The target is bS18, a protein of the small subunit of the bacterial ribosome. The site addressed here is largely helical and combines a patch of aromatic side chains with an acidic loop and a nearby arginine. The binder is a nanobody (VHH) of 120 residues.

Target sequence: MAQQRKQQRNNTPKKQEKRYCFFKAYDIEDVDYKDIETLRRFLSSNMKIKPRRKTGLSAKYQRKVAKAIKQARIAGLLGFTAK

Starting binder sequence: QVQLQESGGGLVQPGGSLRLSCAASGLTISNYLMSWYRQAPGKERELVATTSLGGTMKQYADSVKGRFTISRDNAKNTVSLQMNSLKPEDTAVYYCNLAAFFPDEDDEYWGQGTQVTVSS

Modelled complex:
Amino acid sequence: MAQQRKQQRNNTPKKQEKRYCFFKAYDIEDVDYKDIETLRRFLSSNMKIKPRRKTGLSAKYQRKVAKAIKQARIAGLLGFTAK
Amino acid sequence: QVQLQESGGGLVQPGGSLRLSCAASGLTISNYLMSWYRQAPGKERELVATTSLGGTMKQYADSVKGRFTISRDNAKNTVSLQMNSLKPEDTAVYYCNLAAFFPDEDDEYWGQGTQVTVSS
């Protein structure tokens, strides 16, 4: 077994959460608007897009995620409100 | 209690195919990244494939691109790895992994592994 670590979140020094980008970390070039389970992770409980500080996305991917969420809402896959 | 159960491993000749499956219980997989890792004797565990929460965004190790396909079925709480054109260097124990979507969450779960052996 390679060194597998269960990292305790509260004990890890925060990276200030800036510039950490899920898509760059996993080498994913495009955001798929049909992947609603992933897109929901970028929405707050009131269905607003989380600010970059909370998402950890680069400015580029924050814009791509916002576009994908808009497309998903137009396609009827995501709602506009928390109800 | 969370459990991950791998299946589908075995002995296969070079050029053959196997389909690995991982069934999760004790949690709903839709909030987790799902991945397959492998570890050959004397080597470090390496990422083979990962898939997004909805299963449409996928990443593969260069050594398996075009030959392996990861898929997930959130309704059945399973993830699969279709392995085609197998080579002796694919011989390893394959592990199913569920990981938290954001790095500041630290939920991670591993299966016990299933052996894949590619030999004449």

Residues are numbered sequentially along each chain, not by an antibody scheme. None of these binders has been made or assayed, and all structures and binding effects are computed predictions.

In the starting model, the binder's CDR2 hydrogen-bonds to target D32, D35 and T38, while CDR1 lies against target F22 and Y26. CDR3 covers target Y20, R41 and F42. Each candidate is built from the running best, initially the starting design, and compared with it.

## Candidate 1: N31D+L33V

With N31D+L33V in CDR1, the modelled interaction gets stronger. Binder D31, like the asparagine before it, only grazes target R41, and V33 keeps the leucine's contacts with target F22 and Y26. The binder shifts, bringing its Q59 against target D27. A smaller side chain may seat better on the aromatic pair, and a negative charge may suit the arginine, but their contributions cannot be separated. Both edits are carried forward.

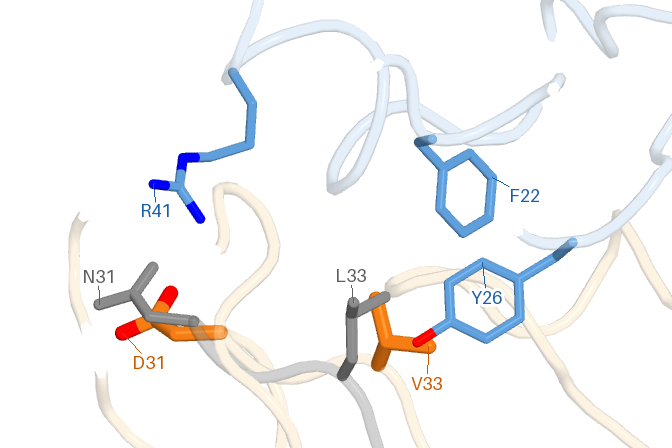
Binder edits N31D+L33V beside target F22, Y26 and R41, with old side chains in gray, new ones in orange and target residues in blue. In every panel, a dashed line is a polar contact in that particular model; the description keeps to bonds found in a majority of the models.

## Candidate 2: M57I+P103G

M57I+P103G is predicted to be strongly deleterious. In the running best, M57 of CDR2 nestles among target F23, I28, V31, D32, D35 and T38, and P103 of CDR3 rests on target Y20. The variant cannot be placed reliably, so its contacts are unknown. Branched isoleucine may fit poorly where flexible methionine lies, or glycine may loosen CDR3.

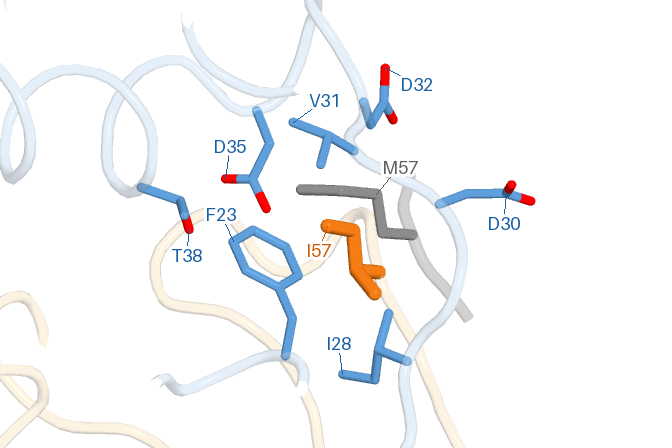
Binder edit M57I among target F23, I28, V31, D32, D35 and T38.

## Candidate 3: S52Y+F102L

The S52Y+F102L variant is predicted to bind far more weakly. Before the edits, binder S52 in CDR2 hydrogen-bonds to target D35, and binder F102 in CDR3 contacts target R19, R41, F42 and T55. No dependable bound arrangement emerges afterward. Tyrosine may be too large for the serine's place, although this pair alone cannot show which edit is responsible.

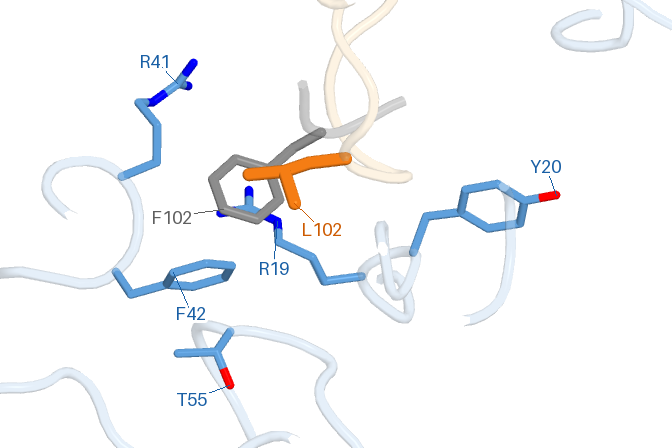
Binder edit F102L near target R19, R41, F42 and T55, with the variant laid onto the earlier design's pose.

## Candidate 4: S52Y+F101M

S52Y+F101M makes the modelled interaction much weaker. Binder Y52 gives up the serine's hydrogen bond to target D35, instead touching target F22, I28 and T38 and bonding to the backbone of target A25. In CDR3, M101 retains the phenylalanine's contacts with target F22, T38, R41 and F42. The binder moves and gains some polar contacts, but its V33 and T50 leave target Y26. With S52Y common to two large losses, bulk at position 52 is a plausible cause.

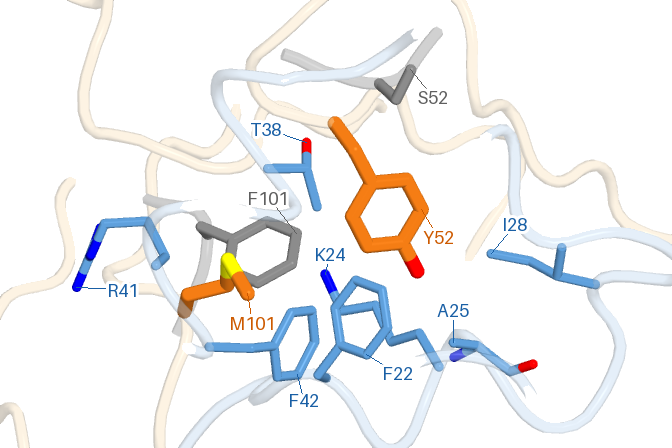
Binder edits S52Y+F101M with target F22, A25, I28, T38, R41 and F42.

## Candidate 5: P103R

P103R is predicted to be neutral. This CDR3 position exchanges the proline's contact with target Y20 for a hydrogen bond to target Y26, and binder D31 gains a backbone hydrogen bond to target R41. The gains and the loss appear to balance, and the running best keeps its proline.

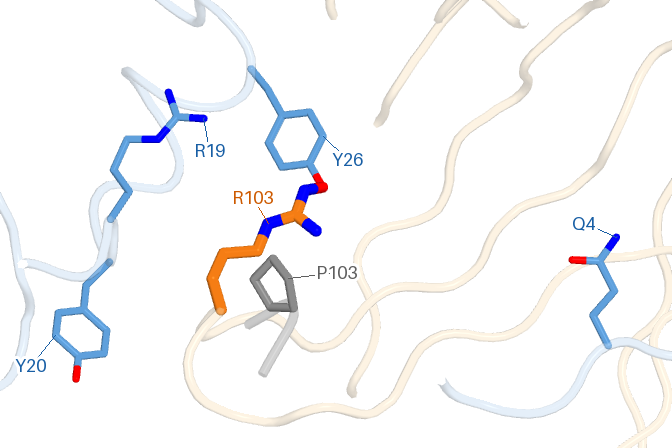
Binder edit P103R near target R19, Y20 and Y26.

## Candidate 6: M57T+F102Q

M57T+F102Q gives a design predicted to bind much more weakly. Binder T57 retains only a contact with target I28 and a hydrogen bond to target D35, while Q102 merely brushes target R41. In the shifted complex, binder D31 forms a salt bridge with that arginine, but binder L53 and G54 lose their backbone hydrogen bonds to target T38 and D35. Both edits replace large nonpolar groups with polar ones, probably sacrificing buried surface.

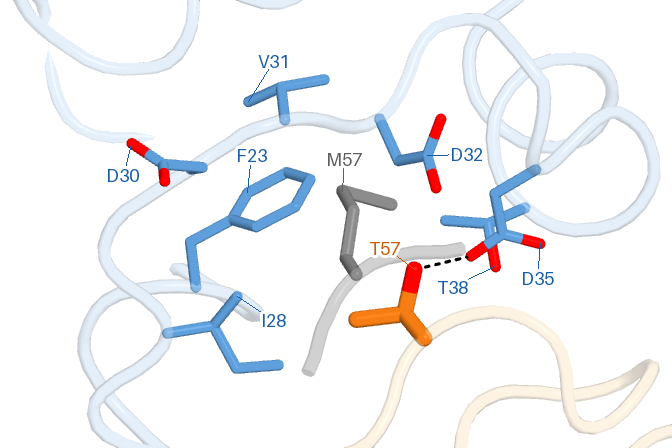
Binder edit M57T surrounded by target F23, I28, V31, D32, D35 and T38.

## Candidate 7: T50S+P103V

After T50S+P103V, the modelled interaction gets weaker. Both positions keep their partners: S50 in CDR2 still meets target Y26, and V103 in CDR3 still meets target Y20. However, the binder repositions, so that its T56 no longer lies against target D32 and its Q59 loses both contact and hydrogen bonding with target D27. The cost therefore seems indirect, and neither edit is kept.

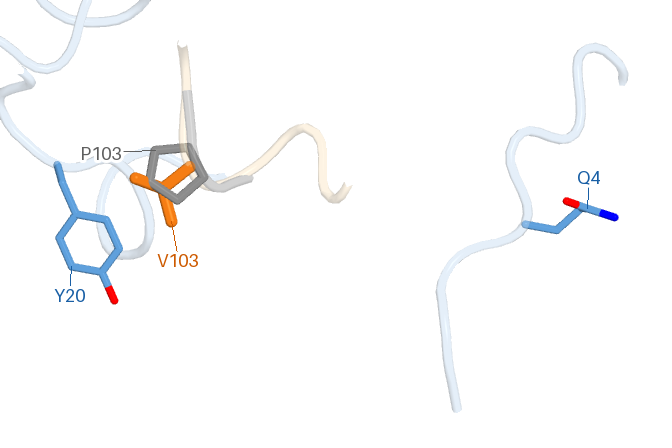
Binder edit P103V with target Q4 and Y20.

## Candidate 8: T50V+M57Y

T50V+M57Y, both in CDR2, is predicted to be highly deleterious. The model finds no trustworthy placement for the variant. Valine removes the hydroxyl of binder T50 beside target Y26, and tyrosine puts a rigid ring where binder M57 fits between target F23, I28 and their neighbors. Three different replacements of M57 now accompany large losses, which suggests a preference for methionine, although each comes with a second edit.

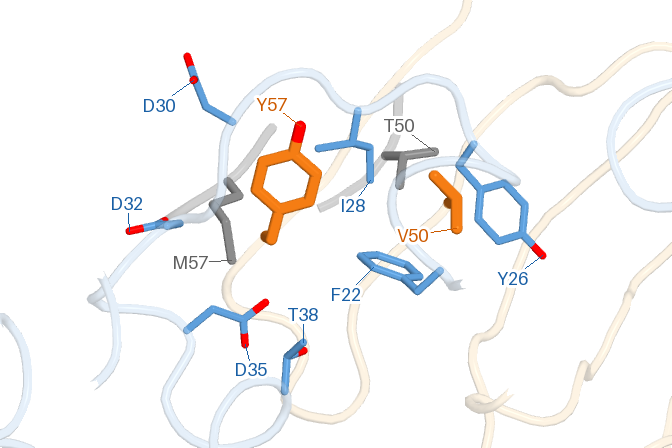
Binder edits T50V+M57Y near target F22, Y26, I28, D32, D35 and T38.

## Candidate 9: F102L

With F102L alone, the nanobody is predicted to bind more tightly. The leucine keeps the contact with target F42, gives up those with target R19, R41 and T55, and adds a backbone hydrogen bond to target K15. As the complex rearranges, binder P103 reaches target T55 and G56, and binder D31 gains a backbone hydrogen bond to target R41. Losses include the salt bridge from binder D104 to target R19.

The smaller side chain may let CDR3 settle more favorably. The result also points to S52Y as the damaging edit in candidate 3. F102L joins the running best.

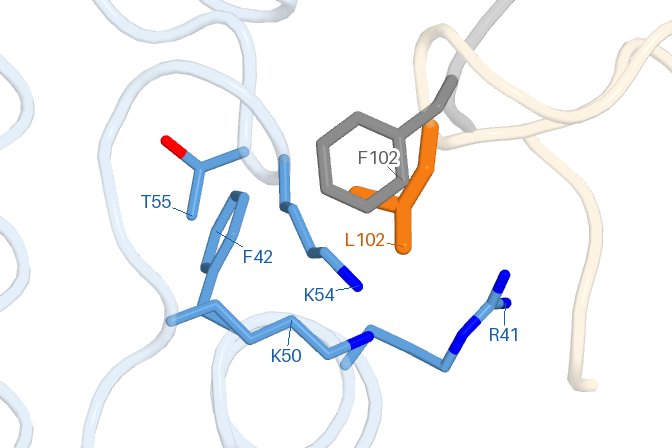
Binder edit F102L with target R41, F42, K50, K54 and T55, the old binder being laid onto the new pose.

## Candidate 10: T56K

T56K leaves the modelled interaction essentially unchanged. In CDR2, T56 hydrogen-bonds to target D32 and D35, whereas K56 lies along target D32, K34 and D35 with a backbone hydrogen bond to D35. Positive charge near the two aspartates may compensate for the missing hydroxyl. The edit is not adopted.

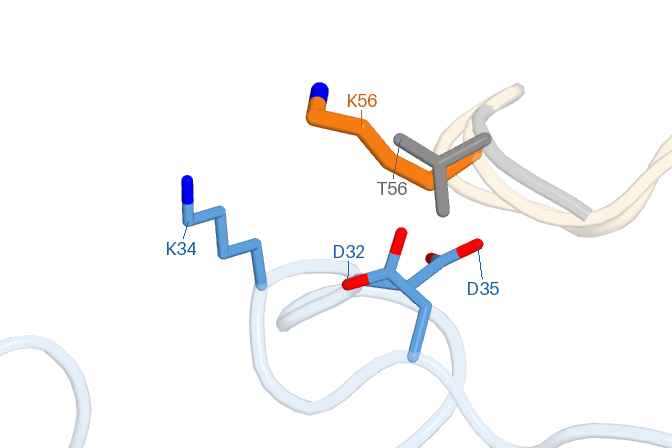
Binder edit T56K beside target D32, K34 and D35.

## Candidate 11: T56D+F101V

For T56D+F101V, the prediction is much weaker binding. The bound position is too uncertain for new contacts to be assigned. Aspartate at binder position 56 would face target D32 and D35, where repulsion is likely. Valine at binder position 101 may also be too short to span target F22, T38, R41 and F42 as phenylalanine does. Either effect could account for the loss.

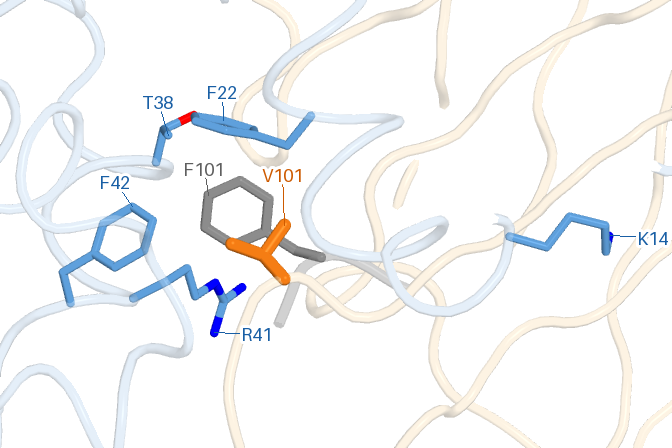
Binder edit F101V with target F22, T38, R41 and F42.

## Candidate 12: T50P+E108K

Together, T50P+E108K are predicted to be neutral. Binder P50 touches target Y26 as the threonine does. In CDR3, E108 contacts and hydrogen-bonds to target T12, whereas K108 finds no lasting partner. Unless the edits offset each other, neither the threonine hydroxyl nor that hydrogen bond seems essential. The running best is unchanged.

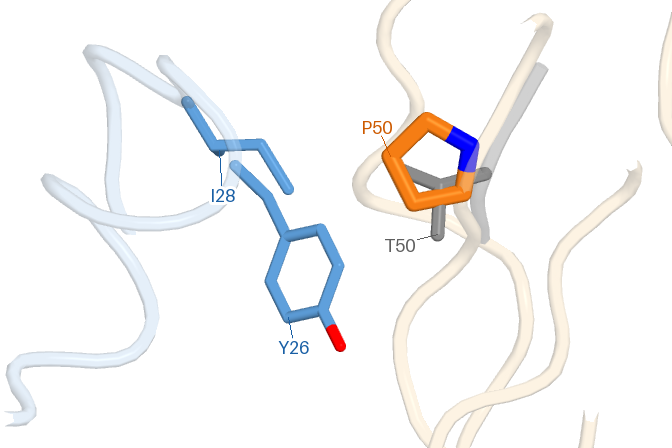
Binder edit T50P next to target Y26 and I28.

## Candidate 13: L53P+F101L

L53P+F101L is predicted to be beneficial. In CDR2, P53 stays against target E37 and T38 but lacks the leucine's contact with target R41 and its backbone hydrogen bond to target T38. In CDR3, L101 keeps target F22, R41 and F42, leaves T38, and adds a backbone hydrogen bond to target Y20. Binder D31 now rests against target R41. Proline may stiffen CDR2, and leucine may let the CDR3 backbone approach the target, but neither edit is tested alone. Both are carried forward.

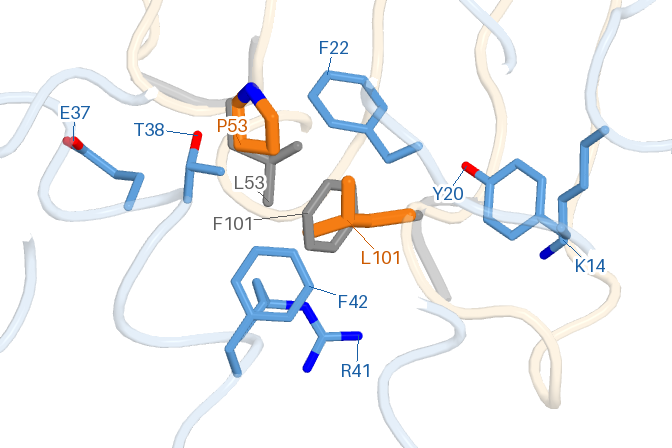
Binder edits L53P+F101L among target Y20, F22, E37, T38, R41 and F42.

## Candidate 14: D31L+V33L

With D31L+V33L in CDR1, the modelled interaction gets far weaker. Binder L31 makes a backbone hydrogen bond to target R41 in place of the aspartate's close contact, and L33 still meets target F22 and Y26. Elsewhere, binder S52 parts from target F22, and binder L101 loses its hydrogen bond to target Y20. As in candidate 1, aspartate with valine is the favored pairing, though charge and size remain confounded.

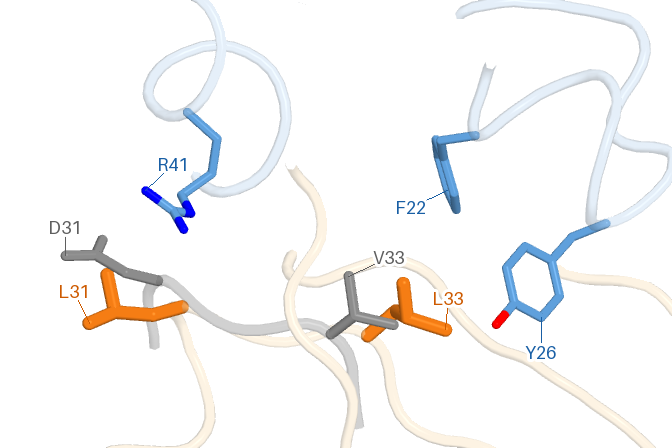
Binder edits D31L+V33L beside target F22, Y26 and R41.

## Candidate 15: L102Y

The L102Y variant is predicted to bind more weakly. In the running best, binder L102 touches target F42 and makes a backbone hydrogen bond to target K14. Tyrosine loses that bond but contacts target R41, F42 and T55, and hydrogen-bonds to target K50 and the R41 backbone. Meanwhile, binder L101 loses its bond to target Y20, binder Q59 leaves target D27, and binder P103 trades target K54 for R19. Like phenylalanine, tyrosine reaches more of the target than leucine yet fares worse, perhaps because a ring displaces the neighboring loop residues.

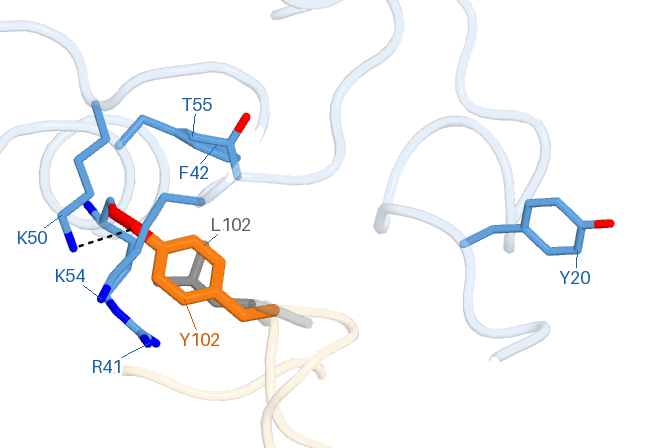
Binder edit L102Y with target Y20, R41, F42, K50, K54 and T55.

## Candidate 16: S35D+L102G

S35D+L102G is predicted to be severely deleterious. In CDR1, binder S35 scarcely reaches target Y26, whereas the new aspartate contacts and hydrogen-bonds to it. Binder G102, however, loses the leucine's hold on target K14 and F42. The binder shifts, its L101 loses the bond to target Y20, and its T56 no longer lies against target D35. A more flexible CDR3 with less nonpolar surface may outweigh the new contact, although the added charge could also contribute. Neither edit is kept.

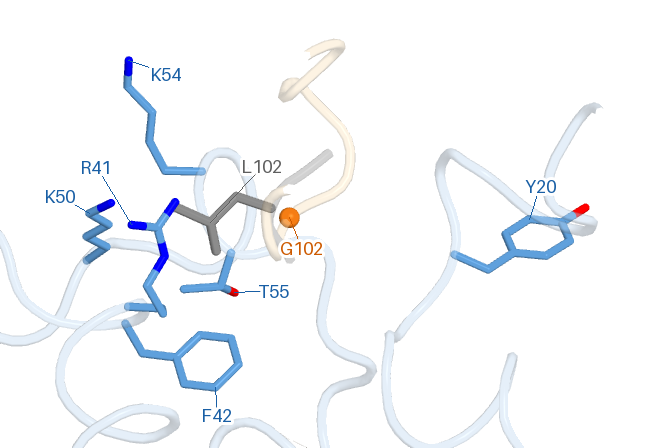
Binder edit L102G near target Y20, R41, F42 and T55.

## The overall best design

The overall best is candidate 13, which carries N31D+L33V+L53P+F101L+F102L. It is predicted to bind far more tightly than the starting design, and its interface is modelled with confidence.

Final binder sequence: QVQLQESGGGLVQPGGSLRLSCAASGLTISDYVMSWYRQAPGKERELVATTSPGGTMKQYADSVKGRFTISRDNAKNTVSLQMNSLKPEDTAVYYCNLAALLPDEDDEYWGQGTQVTVSS

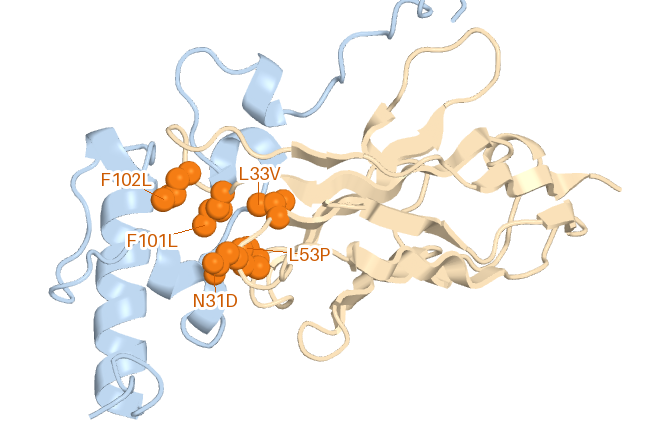
The whole final complex, with the target in pale blue, the binder in pale orange and side chains that differ from the start as orange spheres.

## What the target wants from a binder

At the target's acidic loop, the predictions favor a CDR2 with small hydrogen-bonding residues. Binder S52, G54 and T56 converge on target D35, while the long, flexible M57 fills the space beside target F23, I28 and V31. Binder position 56 tolerates lysine, and proline is accommodated at positions 50 and 53.

Over the aromatic patch, the predictions favor aliphatic side chains of modest size: binder V33 against target F22 and Y26, L101 against target F22 and F42, and L102 against target F42. The evidence is clearest at position 102, where single edits place leucine above both phenylalanine and tyrosine. Acidic binder residues D31 and E105 complement target R41, the latter through a salt bridge, and binder position 103 accepts proline or arginine.

The models argue against aromatic rings at binder position 102 and tyrosine at 52. Less certainly, because the edits come in pairs, they disfavor replacing M57, placing negative charge at 56, shortening 101 to valine, putting glycine or glutamine at 102, and using leucines at 31 and 33. Extra contacts at one residue do not ensure tighter predicted binding, and the favored side chains appear to be those that let CDR2 and CDR3 stay seated together.